A glutamate in a loop of the bacterial acyl-coenzyme A thioesterase PaaI is the landmark of this site. It sits beside a run of strands that mix charged side chains with leucines, and a 68-residue minibinder lies against both loop and strands. Every structure and outcome here reflects a model's prediction of the interface, with nothing measured at the bench.

Target sequence: MEMEAQDPAQRLAERCVAAMLERDPASSGLGMRLLRVAPGEAELSMRIVPHMLNGHQNCHGGFIFTLADSAFACACNSFDRLTVGQSCTIHYIRPVTAGTVLTARARRLAEAGRSGIYDVLVLDEQEQVVATFRGQSRTVGGSMLGGE

Starting binder: SRPFLSPEVQEVYSKRSRAAAERYAKKYGPDSPEAKLALRLGEKAKNGTFTEADYYAKNALVDRLARQ

That glutamate is the target's E127, flanked by the binder's first and third helices. From helix 1, R16 forms salt bridges with target E127 and E43. From helix 3, Y55 and Y56 meet target R36, E41 and E43, while D63 pairs with target R105. Each candidate below carries one or two binder mutations and is compared with the template, the best design so far.

## Candidate 1: E52R

E52R performs on a par with the template in silico. In helix 3, E52 forms a salt bridge with the target's R36. Arginine puts a like charge there instead, but pairs with target E4, which binder F4 now also touches. One ion pair seems to offset another, and the template stays.

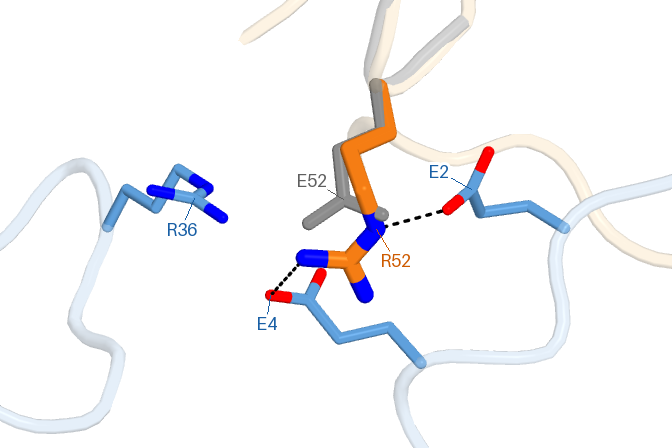
E52R near target E2, E4 and R36, with the old side chain gray, the new one orange and target residues blue. Here and below, any dashes link polar atoms that lie close in one sampled model; the text goes by what most predictions agree on, which may be fewer bonds.

## Candidate 2: Y56R

With Y56R, the computed result is again about even. The helix 3 tyrosine hydrogen-bonds to target R36 and E41 and rests against E41. Arginine gains a salt bridge to E41 but sits near the positive R36, so attraction and repulsion may cancel. The mutation is not kept.

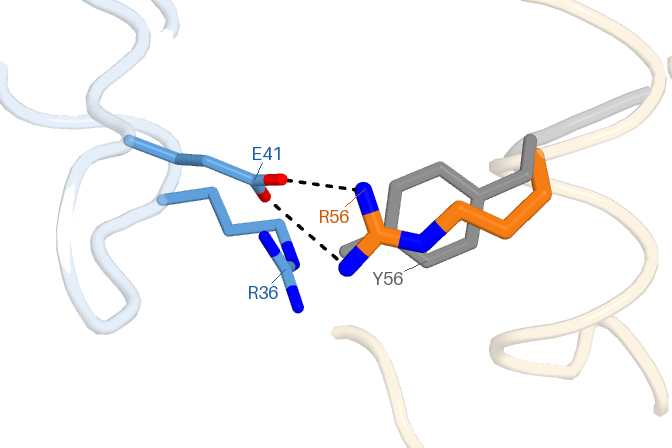
Y56R beside target R36 and E41.

## Candidate 3: E52R and A66F

Together, E52R and A66F outperform the template in silico. R52 again trades target R36 for E4. Near the end of helix 3, A66 only grazes target V129, whereas phenylalanine lies against both V129 and T132. Since E52R alone made little difference, the added nonpolar contact is the likelier source of the gain. Both mutations enter the template.

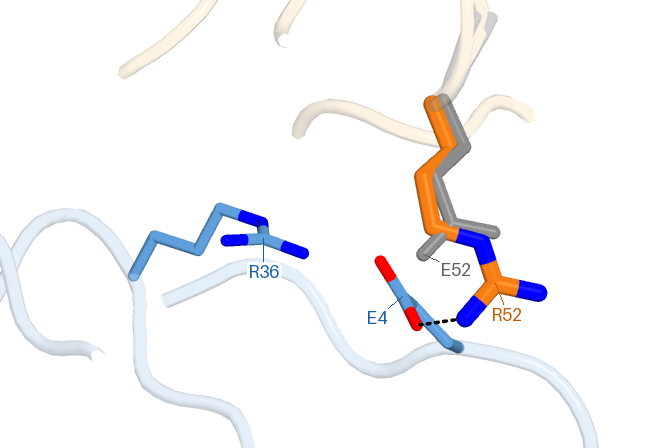
E52R with target E4 and R36.

## Candidate 4: N59V

N59V leaves the predicted standing essentially unchanged. Asparagine and valine both lean on target R105 from helix 3, and binder K58 picks up a salt bridge to target E127. Either side chain appears adequate for this packing, and N59 stays.

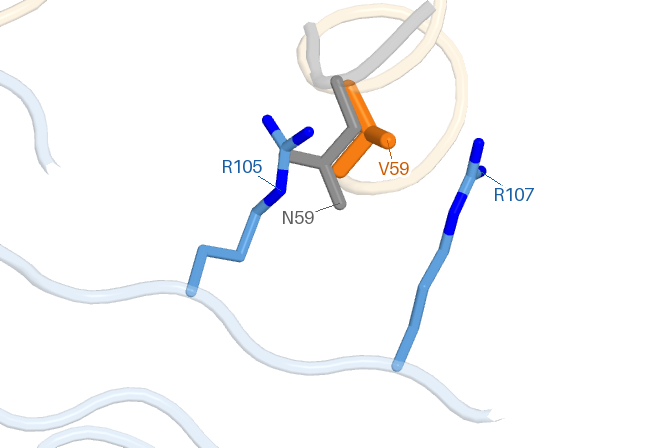
N59V near target R105 and R107.

## Candidate 5: A20E

A20E underperforms by a wide margin in silico. The helix 1 alanine sits directly against target E127, and with glutamate the model cannot place the binder reliably. Pushing a larger, negative side chain against another carboxylate is a plausible cause. Alanine is retained.

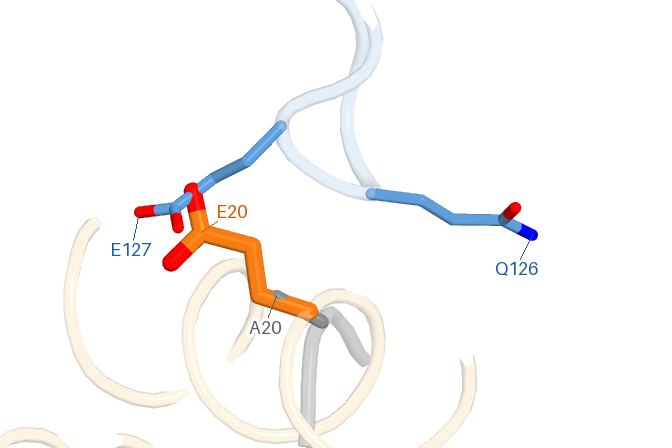
A20E laid onto the template's pose, with target Q126 and E127.

## Candidate 6: F4K

The F4K candidate also underperforms heavily in silico. In the binder's N-terminal loop, F4 lies against target E4 and R36, while lysine finds no lasting partner. The pose shifts, and binder R52, Y56 and K58 lose contacts with target E4, R36 and E127, respectively. The nonpolar ring may help seat the whole binder, so it stays.

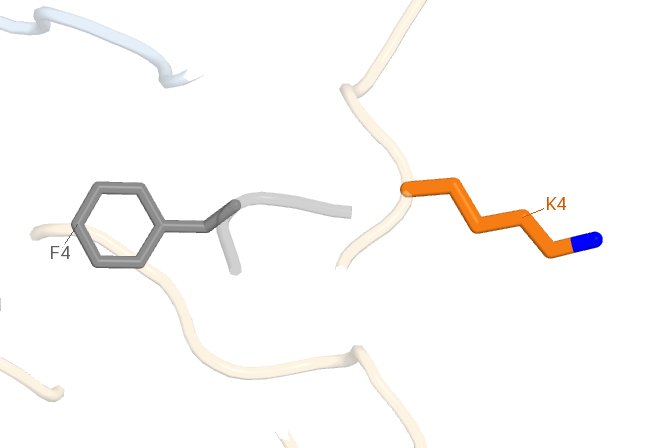
F4K with the old binder laid onto the new pose, where no target residue is near enough to draw.

## Candidate 7: Y24D and R67L

Combining Y24D with R67L gives a candidate that badly underperforms in silico. Y24, in helix 1, only brushes target E127. R67, in helix 3, sits near target R107 and forms a salt bridge with D119. No dependable binding pose emerges for the variant. A new negative charge near E127 or the missing salt bridge could be responsible, and both mutations are dropped.

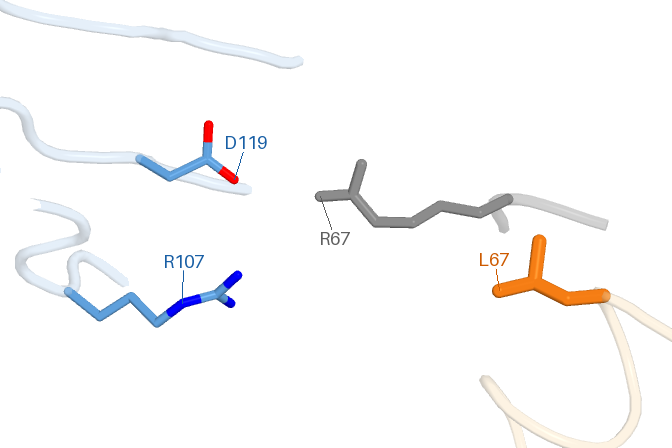
R67L laid onto the template's pose, with target R107 and D119.

## Candidate 8: F4Y

In silico, F4Y underperforms the template severely. It adds just a hydroxyl to the ring that meets target E4 and R36, yet the model no longer settles on a pose. The contacts do not explain so large an effect, though lysine and tyrosine both bring in a polar group. F4 remains.

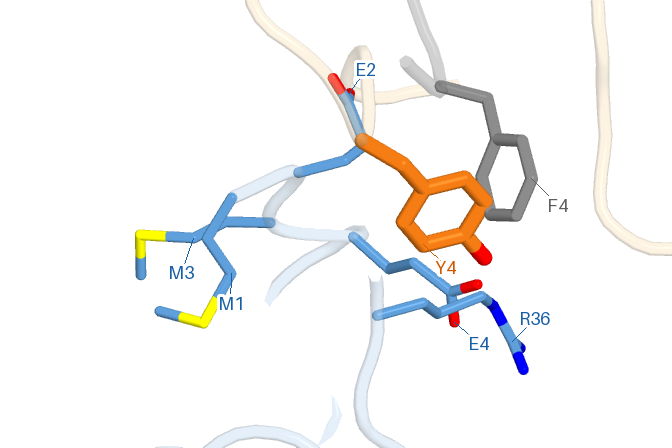
F4Y laid onto the template's pose, with target M1, E2, M3, E4 and R36.

## Candidate 9: V9A

V9A outperforms the template in silico. Both valine and alanine touch target L35 from helix 1, and over in helix 3, N59 gains a hydrogen bond to target R105. The smaller side chain may let the binder settle more comfortably, although the contacts do not establish this. A9 joins R52 and F66 in the template.

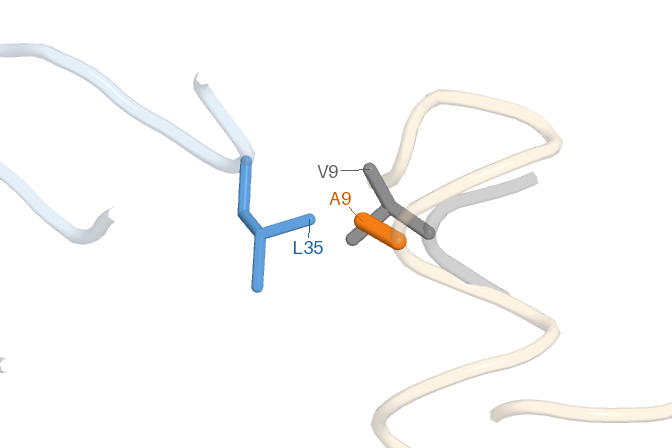
V9A against target L35.

## Candidate 10: V62G

The model has V62G underperforming the template. Valine in helix 3 rests on target L123 and E127, and glycine keeps neither contact. Binder E8 gains contact with target L35, but Y24 loses a hydrogen bond it now makes to E127 in the template. Glycine probably leaves a gap and may also loosen the helix, so V62 is kept.

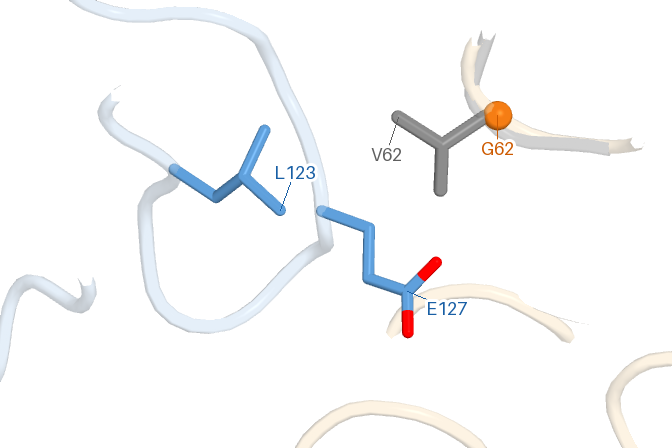
V62G beside target L123 and E127.

## Candidate 11: F4L and E8F

F4L plus E8F roughly matches the template in silico. Leucine touches target E4 where phenylalanine touched R36. In helix 1, F8 gives up E8's salt bridge to target R33 but lies across R33 and L35. Binder N59's hydrogen bond to target R105 now involves the backbone. Leucine may be tolerated because it is nonpolar, or F8 may be compensating. Neither is carried forward.

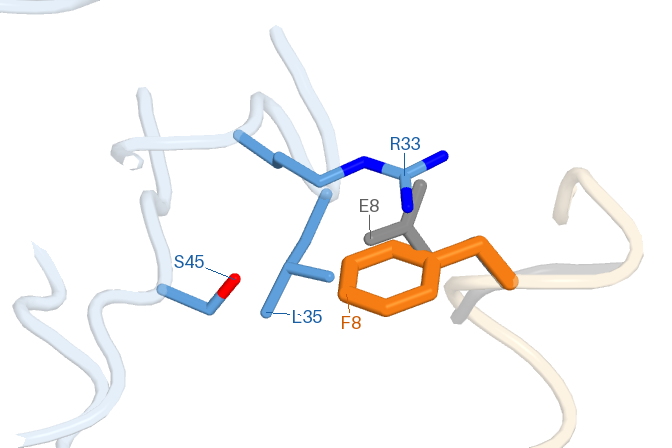
E8F with target R33, L35 and S45.

## Candidate 12: Y55R and Y56E

Paired, Y55R and Y56E underperform in silico. R55 turns the tyrosine's hydrogen bond to target E43 into a salt bridge, but presses a positive charge against R36. E56 keeps none of Y56's contacts with target R36 and E41. The binder's N-terminal region gains a few contacts, while Y13 leaves target L35. Uncharged tyrosines may suit this mixed-charge patch better, and both stay.

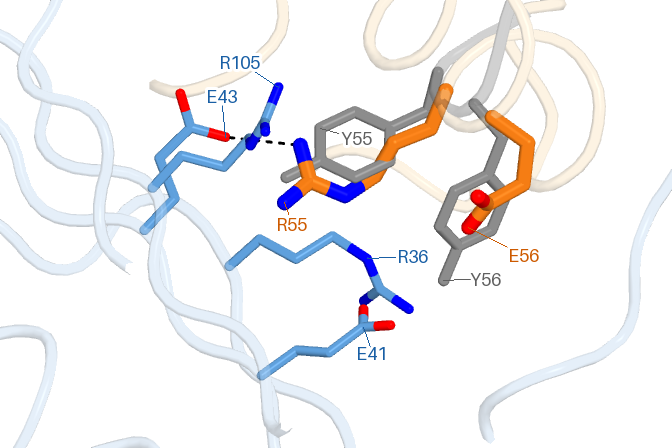
Y55R and Y56E among target R36, E41, E43 and R105.

## Candidate 13: A9L and A20V

A9L with A20V underperforms the template in silico. The larger side chains still touch target L35 and E127, respectively, but binder V12 and Y13 lose L35, and E8 stops packing against target R33. Binder R23 gains a hydrogen bond to the E127 backbone, while K58 nears the like-charged target R105. Extra bulk may prop helix 1 away, though neither mutation can be singled out. The alanines remain.

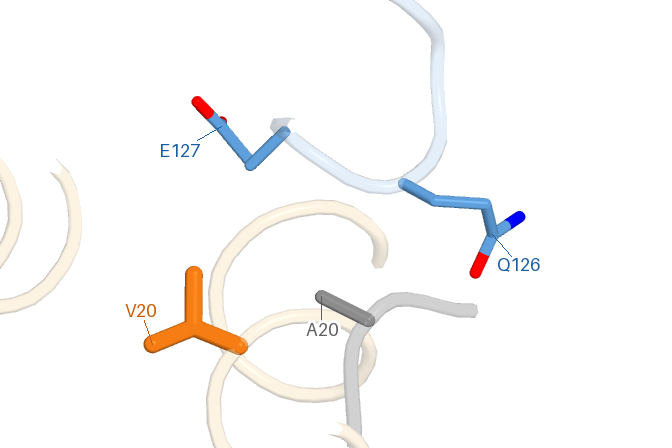
A20V next to target Q126 and E127.

## Candidate 14: Y24A

Y24A underperforms sharply in silico. Alanine cannot replace the tyrosine's hydrogen bond to target E127, and a new bond from binder R23 to that residue's backbone does not rescue it. Y24 seems to help hold the loop, which suggests that Y24D could have contributed to candidate 7's result. The template keeps its tyrosine.

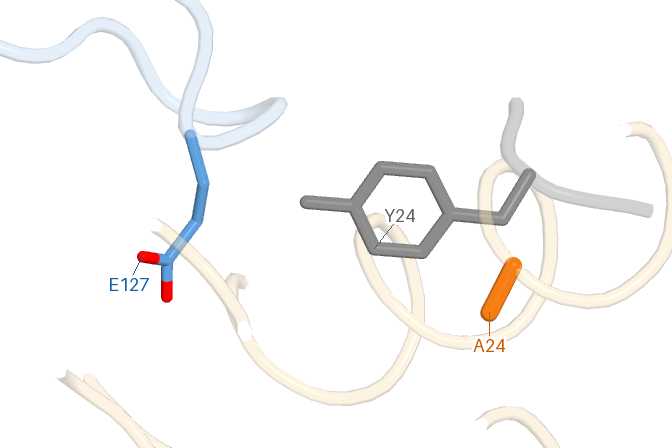
Y24A near target E127.

## Candidate 15: R23M and V62E

The R23M and V62E candidate greatly underperforms in silico, with no trustworthy pose. In the template, R23 hydrogen-bonds to the backbone of target Q126 and lies along Q128, which methionine could only partly mimic. Glutamate at 62 would put a negative charge against target L123 and E127. Either could be disruptive, and neither is kept.

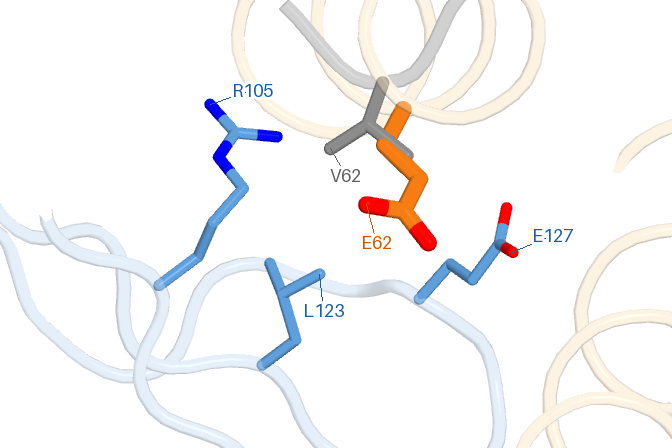
V62E laid onto the template's pose, with target R105, L123 and E127.

## Candidate 16: S17N

S17N ties with the template in silico. Serine and asparagine in helix 1 each make only glancing contact with target E127. Binder F66 gains target L121, while V62 loses E127. The position looks peripheral, and the template is unchanged.

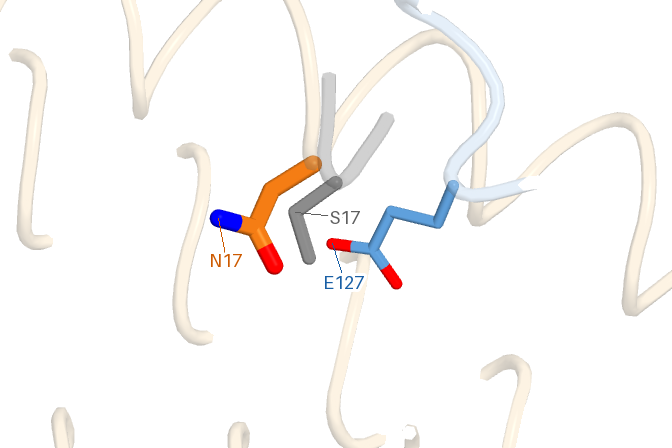
S17N near target E127.

## What the site favors

The best design is candidate 9, carrying V9A, E52R and A66F. It far outperforms the starting binder in silico, and its interface is predicted with confidence.

Final binder: SRPFLSPEAQEVYSKRSRAAAERYAKKYGPDSPEAKLALRLGEKAKNGTFTRADYYAKNALVDRLFRQ

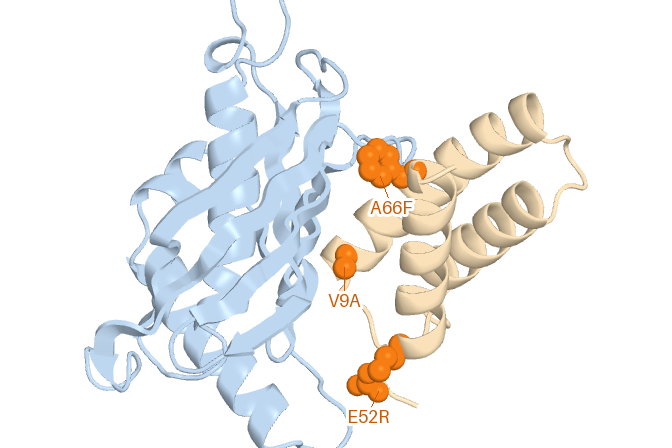
The final complex, with the target pale blue, the binder pale orange and the side chains that differ from the start as orange spheres.

The predictions favor a binder that surrounds target E127 with a small residue at 20, a hydrogen-bonding tyrosine at 24 and a compact nonpolar side chain at 62, which also covers target L123. Binder R16 and R23 grip the same loop, and D63 pairs with target R105, although none of these three is varied alone.

On the strands, the model prefers alanine at 9, alongside V12 and Y13, against target L35. Tyrosines at 55 and 56 suit target R36, E41 and E43, though arginine is tolerated at 56. Position 4 does best nonpolar, and a phenylalanine at 66 appears to help by covering target V129 and T132. Positions 17, 52 and 59 accept the alternatives tried.

The predictions argue against negative charge near E127, polar groups at 4, added bulk at 9 and 20 together, and stripping away the side chains at 24 or 62.